Side-chain edits in a minibinder against a ClpX-type ZB domain-containing protein

The target is a ClpX-type ZB domain-containing protein, and the chain used here may represent only one domain of it. Every structure and every effect on binding described below comes from computation, and none has been measured.

Target sequence: MKTNNEEGCGLCNATWGEYHRDIEGEDMFFCCNICADIFQNMVEEVKKRTGWNTIDRVELHGNYSSGRECTAYSGSNQFKYYFRTYGDGRMMKFEER

The binder is an 84-residue minibinder with this starting sequence: QERIELRRRLRRRLRRALRVLNRLKEAKAELVENGKSPETIEAVEQAFDQLFDLYHYVAENGDEDALDELEELIEKVEEVLEAL

Structure prediction before any mutation:
Amino acid sequence: MKTNNEEGCGLCNATWGEYHRDIEGEDMFFCCNICADIFQNMVEEVKKRTGWNTIDRVELHGNYSSGRECTAYSGSNQFKYYFRTYGDGRMMKFEER
Amino acid sequence: QERIELRRRLRRRLRRALRVLNRLKEAKAELVENGKSPETIEAVEQAFDQLFDLYHYVAENGDEDALDELEELIEKVEEVLEAL
Repeated sequence: MKTNNEEGCGLCNATWGEYHRDIEGEDMFFCCNICADIFQNMVEEVKKRTGWNTIDRVELHGNYSSGRECTAYSGSNQFKYYFRTYGDGRMMKFEER
Repeated sequence: QERIELRRRLRRRLRRALRVLNRLKEAKAELVENGKSPETIEAVEQAFDQLFDLYHYVAENGDEDALDELEELIEKVEEVLEAL
């Protein structure tokens, strides 16, 4: 999966770390396992709400404590949302935009 | 030379912070499983949030002053964990 965080961690864009995880069939870099868990749970929530089989790209703006405004893309479709999680990746808040 | 040493310090502190963050996750899971007070669970969540925000700030900026703040916060959070 592609993101606007092109230089670093898929969730936060930090360049530190060594963590990798398969997300939607692609190997993605994350700074840590916690960011990877958050990202994966967000992806699963988007798929659940949209019914999409795949997500091609997500654009994320914000951070962990304030939450993130996002746009997910699947083909020509898009889905705008805000989300925030607890540290274990469980959704604290998820709002369609 | 100094850049290499700064990167080693960053790596050590960020790894330590990450270990403590994961311990906070485990502690919360245990507290929830054991039916502990919402106040105790909230304190653990607050400690996590503070440490995770500072972890990201240090990871993004690499500021030496921020490393000292990170170490201080790690020590405070470790005291919280020990008090559980």

The site on the target combines the helical residues N33, I34, C35, D37 and I38 with surrounding loop residues, among them C12, A14, W16, E18, C31, C32, Y64, S65, Y86, G87, D88 and R90. The binder faces it with two helices. Each trial edits the current lead, initially the starting design, and is judged against it.

(1) Put simply, Y55H is predicted to make the binder stick to the target less tightly. Y55, on helix 2, lies against the target's W16, C31 and C32, whereas histidine reaches only W16. The smaller, more polar ring probably covers this nonpolar patch less well, despite a new contact between the binder's L18 and W16. Tyrosine stays.

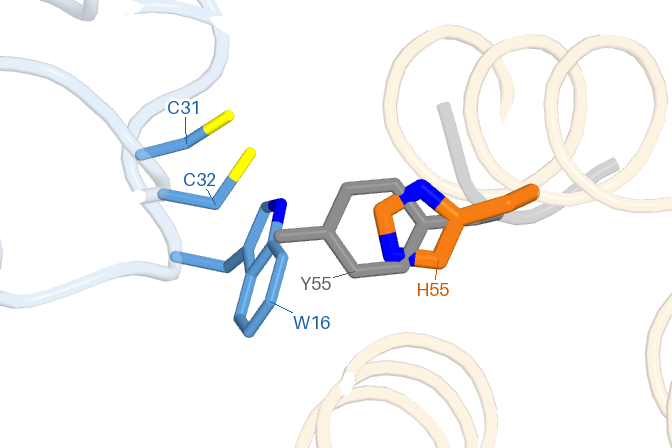
Y55H beside the target's W16, C31 and C32, with the old side chain in gray, the new one in orange and target residues in blue. Only one of the repeated predictions is pictured each time, with dashes for its possible hydrogen bonds; a bond that most other predictions lack is treated as absent in the text.

(2) One would expect the D49W variant to bind more weakly than the current lead. D49, on helix 2, rests against the target's Y64 and hydrogen-bonds to it. Tryptophan gives up that bond and spreads over Y64, Y86 and G87. Other contacts form, but the binder's F52, Y55 and H56 lose the target's I38, C31 and C35, respectively, suggesting that the bulky ring disturbs the seating of the helix. The edit is dropped.

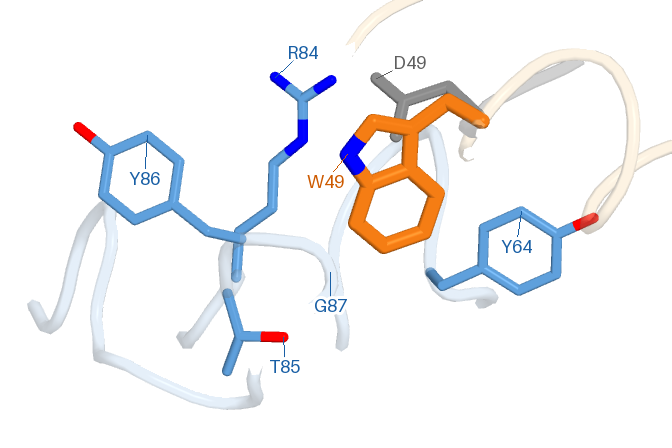
D49W with the target's Y64, Y86 and G87.

(3) Predicted binding after F52Y is about the same. F52, on helix 2, sits among the target's I34, I38 and Y64. Tyrosine keeps these partners and adds C35, while the binder's Y55 loses C31. The site seems to accommodate the hydroxyl without benefiting from it, and phenylalanine is retained.

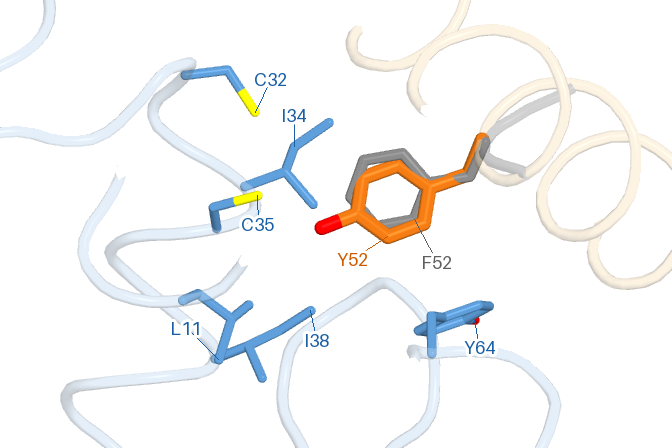
F52Y among the target's I34, C35, I38 and Y64.

(4) In the model, A59M appears to compromise binding severely. A59, on helix 2, only grazes the target's A14 and W16. Methionine presses against both and reaches C31, which the binder's Y55 no longer touches. Crowding is plausible, but Y55 loses the same contact harmlessly in trial 3, so the size of the drop is not fully explained. Alanine stays.

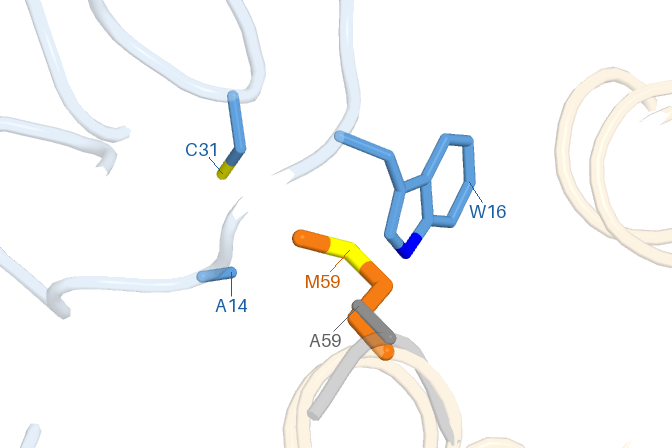
A59M near the target's A14, W16 and C31.

(5) If F48D is made, the binder is expected to bind far worse. F48, on helix 2, covers the target's I34, Y64 and G87. Aspartate abandons I34 and Y64 and hydrogen-bonds to the backbone of G87 and D88, while the binder's E45 gains a salt bridge to the target's R90. These polar gains apparently cannot replace the nonpolar surface buried by the ring, and the edit is rejected.

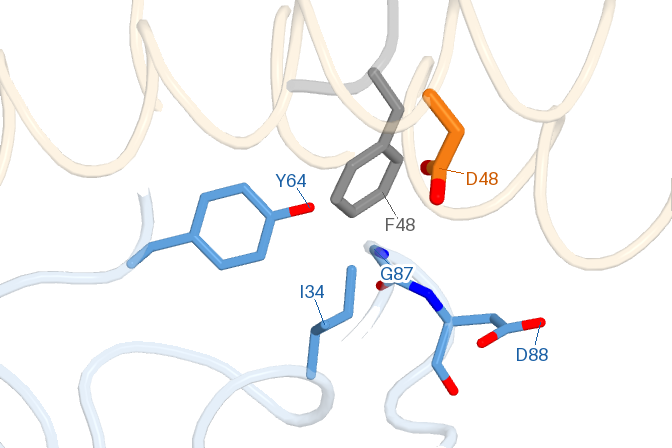
F48D with the target's I34, Y64, G87 and D88.

(6) L21F is predicted to make the binder stick much less tightly. At this helix 1 position, leucine and phenylalanine both touch the target's I34. With the ring present, however, the binder's K25, Y55 and H56 lose the target's I34, C31 and C35, respectively. The space probably suits leucine better than a larger, rigid group, and L21 is kept.

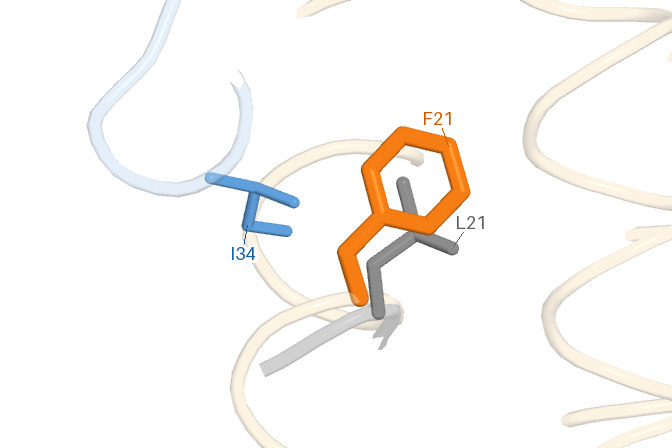
L21F next to the target's I34.

(7) The Y55F variant would be expected to bind more weakly than the current lead. Like histidine, phenylalanine keeps the target's W16 but loses C31 and C32, and the binder's R15 also slips off W16. Aromatic character alone therefore seems insufficient. Tyrosine's hydroxyl may supply useful reach, although no hydrogen bond is evident, and Y55 remains.

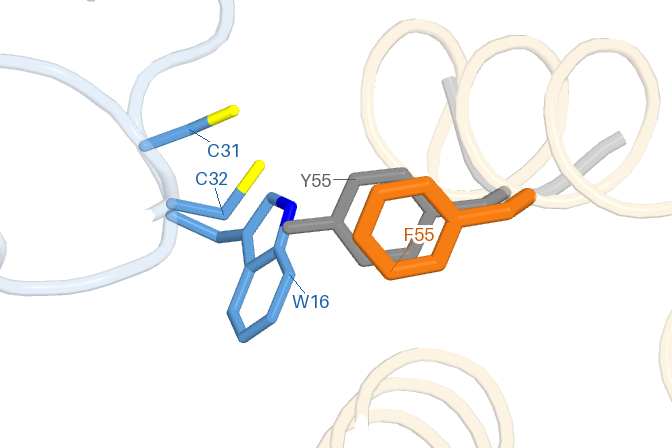
Y55F beside the target's W16, C31 and C32.

(8) Computed binding after N22T+K28S+D49S+E60F is essentially unchanged. On helix 1, T22 loses the hydrogen bond to the target's N33, and S28 removes a positive charge from beside the target's R90. On helix 2, S49 touches Y64 without hydrogen-bonding to it, and F60 reaches N13. The binder's E45 gains a hydrogen bond to Y64, while its K25 loses I34 and the salt bridge to D37. Gains and losses may cancel, but the individual effects cannot be separated. None of these edits is carried forward.

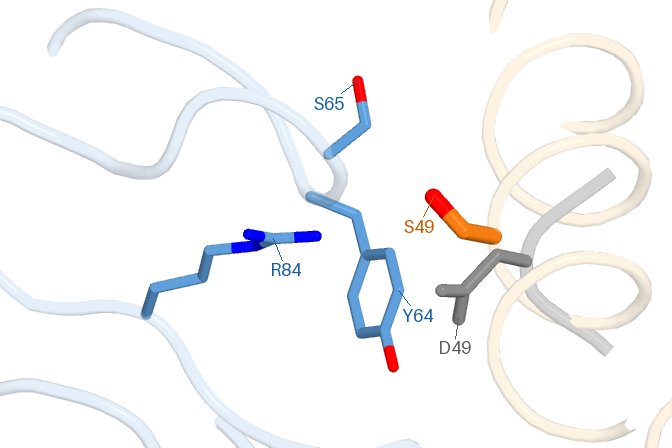
D49S near the target's Y64, S65 and R84.

(9) K25R appears to boost predicted binding. K25, on helix 1, lies along the target's I34 and G87 and forms a salt bridge with D37. Arginine preserves all of this and adds a hydrogen bond to the G87 backbone, probably because its broad guanidinium group can serve both polar partners at once. The binder's N22 also gains contact with I34, while its H56 loses C35. This variant becomes the current lead.

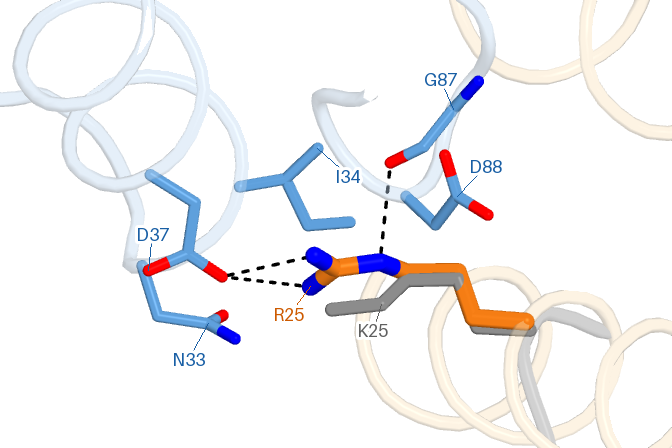
R25, introduced by K25R, with the target's I34, D37 and G87.

(10) With L21R, the binder is expected to bind far worse. L21 only brushes the target's I34 in the current lead, yet the arginine variant cannot be placed reliably on the target, so its contacts are unknown. Together with L21F, this suggests that the position needs a nonpolar side chain of moderate size. Leucine stays.

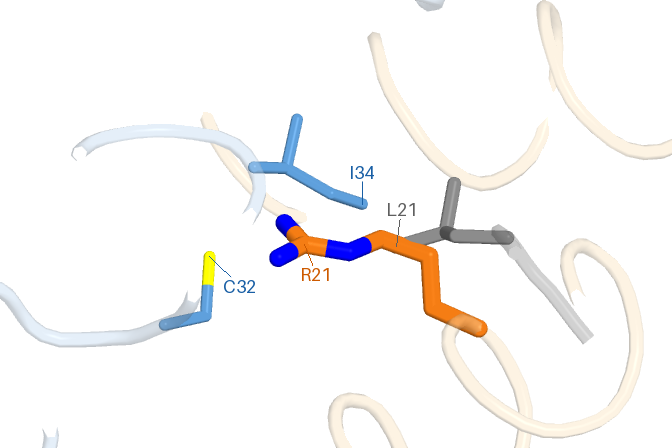
L21R with the target's C32 and I34.

(11) L18V is predicted to make the binder stick more tightly. The binder's L18, on helix 1, contacts the target's C32, and valine contacts both C32 and W16. A shorter side chain gaining a partner suggests that its compact shape lets these nonpolar surfaces settle together. V18 joins R25 in the current lead.

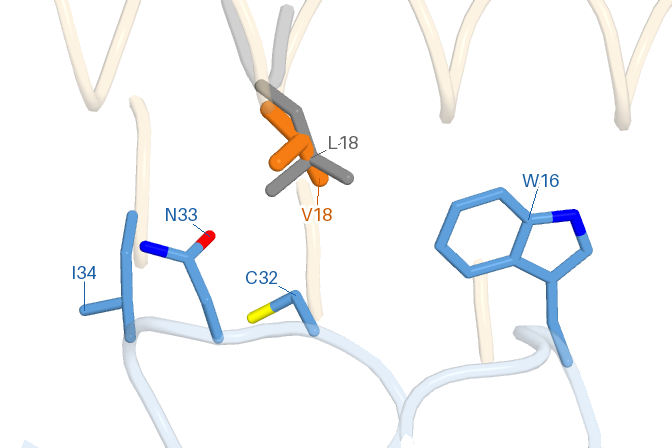
L18V beside the target's W16 and C32.

(12) One would expect R25E+D49E+F52L+Y55F to bind much more weakly than the current lead. The binder shifts on the target. E25 loses the salt bridge to D37 and the bond to the G87 backbone, and E49 loses its hydrogen bond to Y64. L52 no longer reaches I38, F55 trades C31 for C32, and the binder's F48 leaves I34. Reversing a charge near the target's acidic D37 and D88 is a plausible cause, and Y55F is unfavorable alone in trial 7, but the loss cannot be apportioned. The set is discarded.

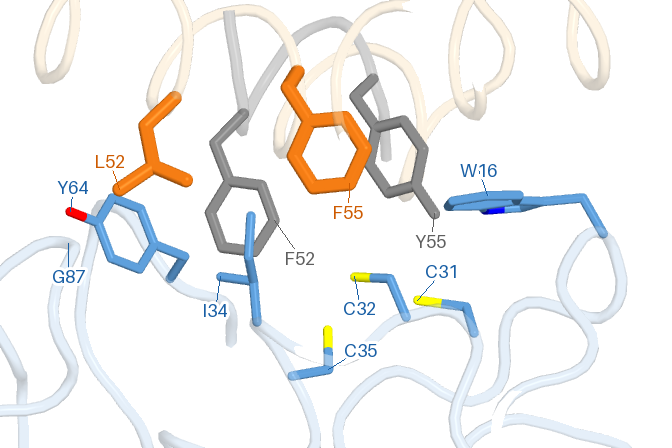
F52L+Y55F with the target's W16, C31, C32, I34 and Y64.

(13) Modelled binding after V32E is about the same. The binder's V32, on helix 1, has no lasting contact with the target. Glutamate forms a salt bridge with the target's R90 but also approaches the like-charged D88, so attraction and repulsion may offset each other. Valine is retained.

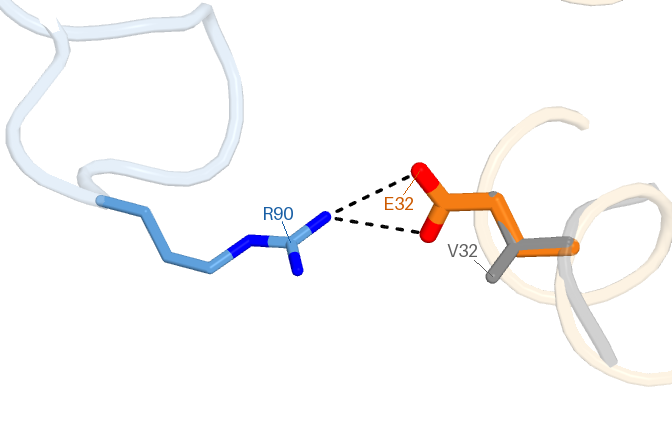
V32E near the target's R90.

(14) In the model, D53E+Y57E+E60H+N61T appears to strengthen binding. All of these edits lie on helix 2. E53 keeps the hydrogen bond to the target's S65, and positions 57 and 61 make no stable contact before or after. Where E60 only skims the target's C12, histidine hydrogen-bonds to its backbone and rests against A14. H60 is thus the likeliest contributor, although it is not tested alone. The whole set enters the current lead.

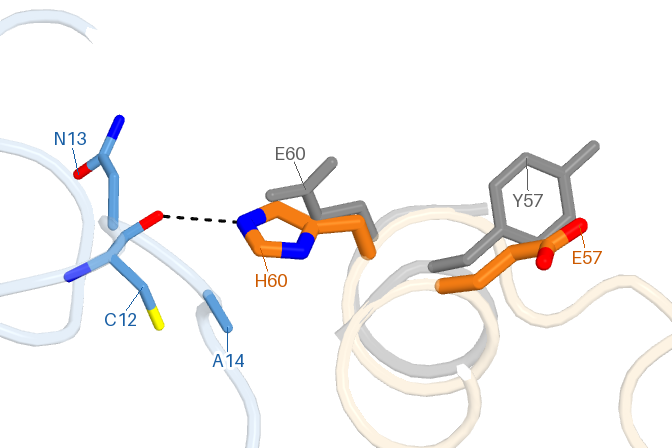
E60H+Y57E, shown with the target's C12, N13 and A14.

(15) If E53V is made, the binder is expected to bind about equally well. Valine cannot form glutamate's hydrogen bond to the target's S65 and makes only glancing contact with it. That bond seems to contribute little, perhaps because water can satisfy the same groups. E53 stays.

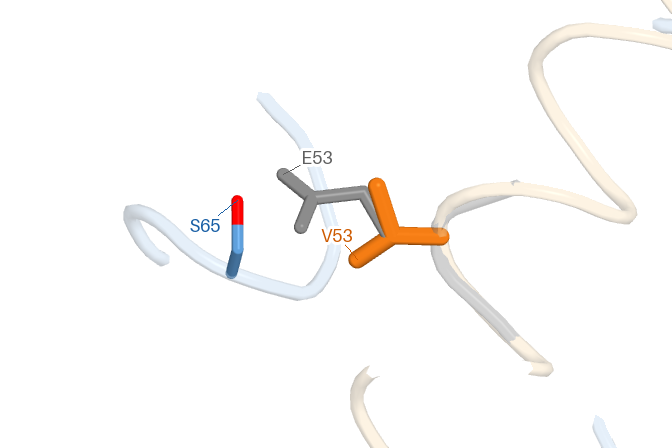
E53V next to the target's S65.

(16) E53D is predicted to leave the binder sticking much as before. Aspartate also hydrogen-bonds to the target's S65, while contact with the target's W16 passes from the binder's V18 to its A59. This reversal suggests that D53E contributes little in trial 14, and that the W16 contact may not fully explain the benefit of V18. The current lead is unchanged.

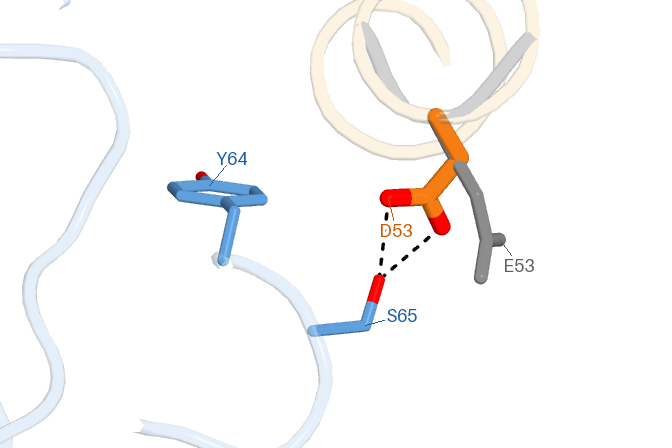
E53D near the target's Y64 and S65.

The best design overall is that of trial 14, carrying L18V+K25R+D53E+Y57E+E60H+N61T. Its interface is modelled with confidence, and it is predicted to bind far better than the starting design.

Final sequence: QERIELRRRLRRRLRRAVRVLNRLREAKAELVENGKSPETIEAVEQAFDQLFELYHEVAHTGDEDALDELEELIEKVEEVLEAL

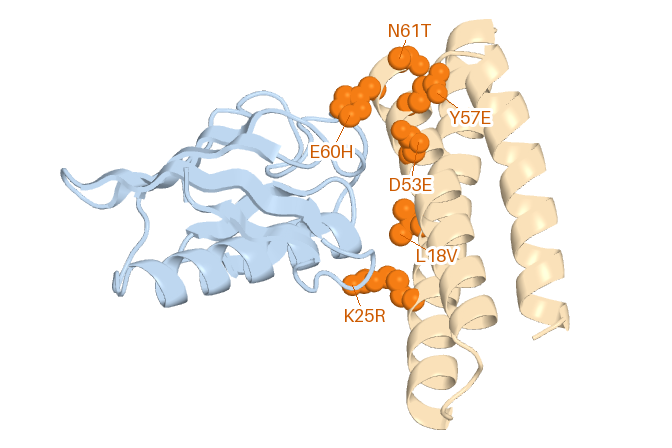
The final complex, with the target in pale blue, the binder in pale orange and side chains that differ from the start as orange spheres.

For this target, the predictions favor a closely fitted nonpolar core. The binder's F48 and an aromatic residue at 52, either phenylalanine or tyrosine, cover the target's I34 and Y64, with L21 alongside I34. Tyrosine at binder position 55 and a compact valine at 18 suit the target's patch around W16 and C32, which the binder's L14 and R15 also border.

Around this core, the predictions favor arginine at binder position 25, pairing with the target's D37 and G87 backbone, and more tentatively histidine at 60, reaching the C12 backbone. Binder positions 32 and 53 tolerate either valine or an acidic residue. The changes to avoid are extra bulk at 21, 49 or 59, a charge at 21 or 48, and histidine or phenylalanine at 55. Added contacts do not reliably improve predicted binding, particularly when they displace those that neighboring residues already make.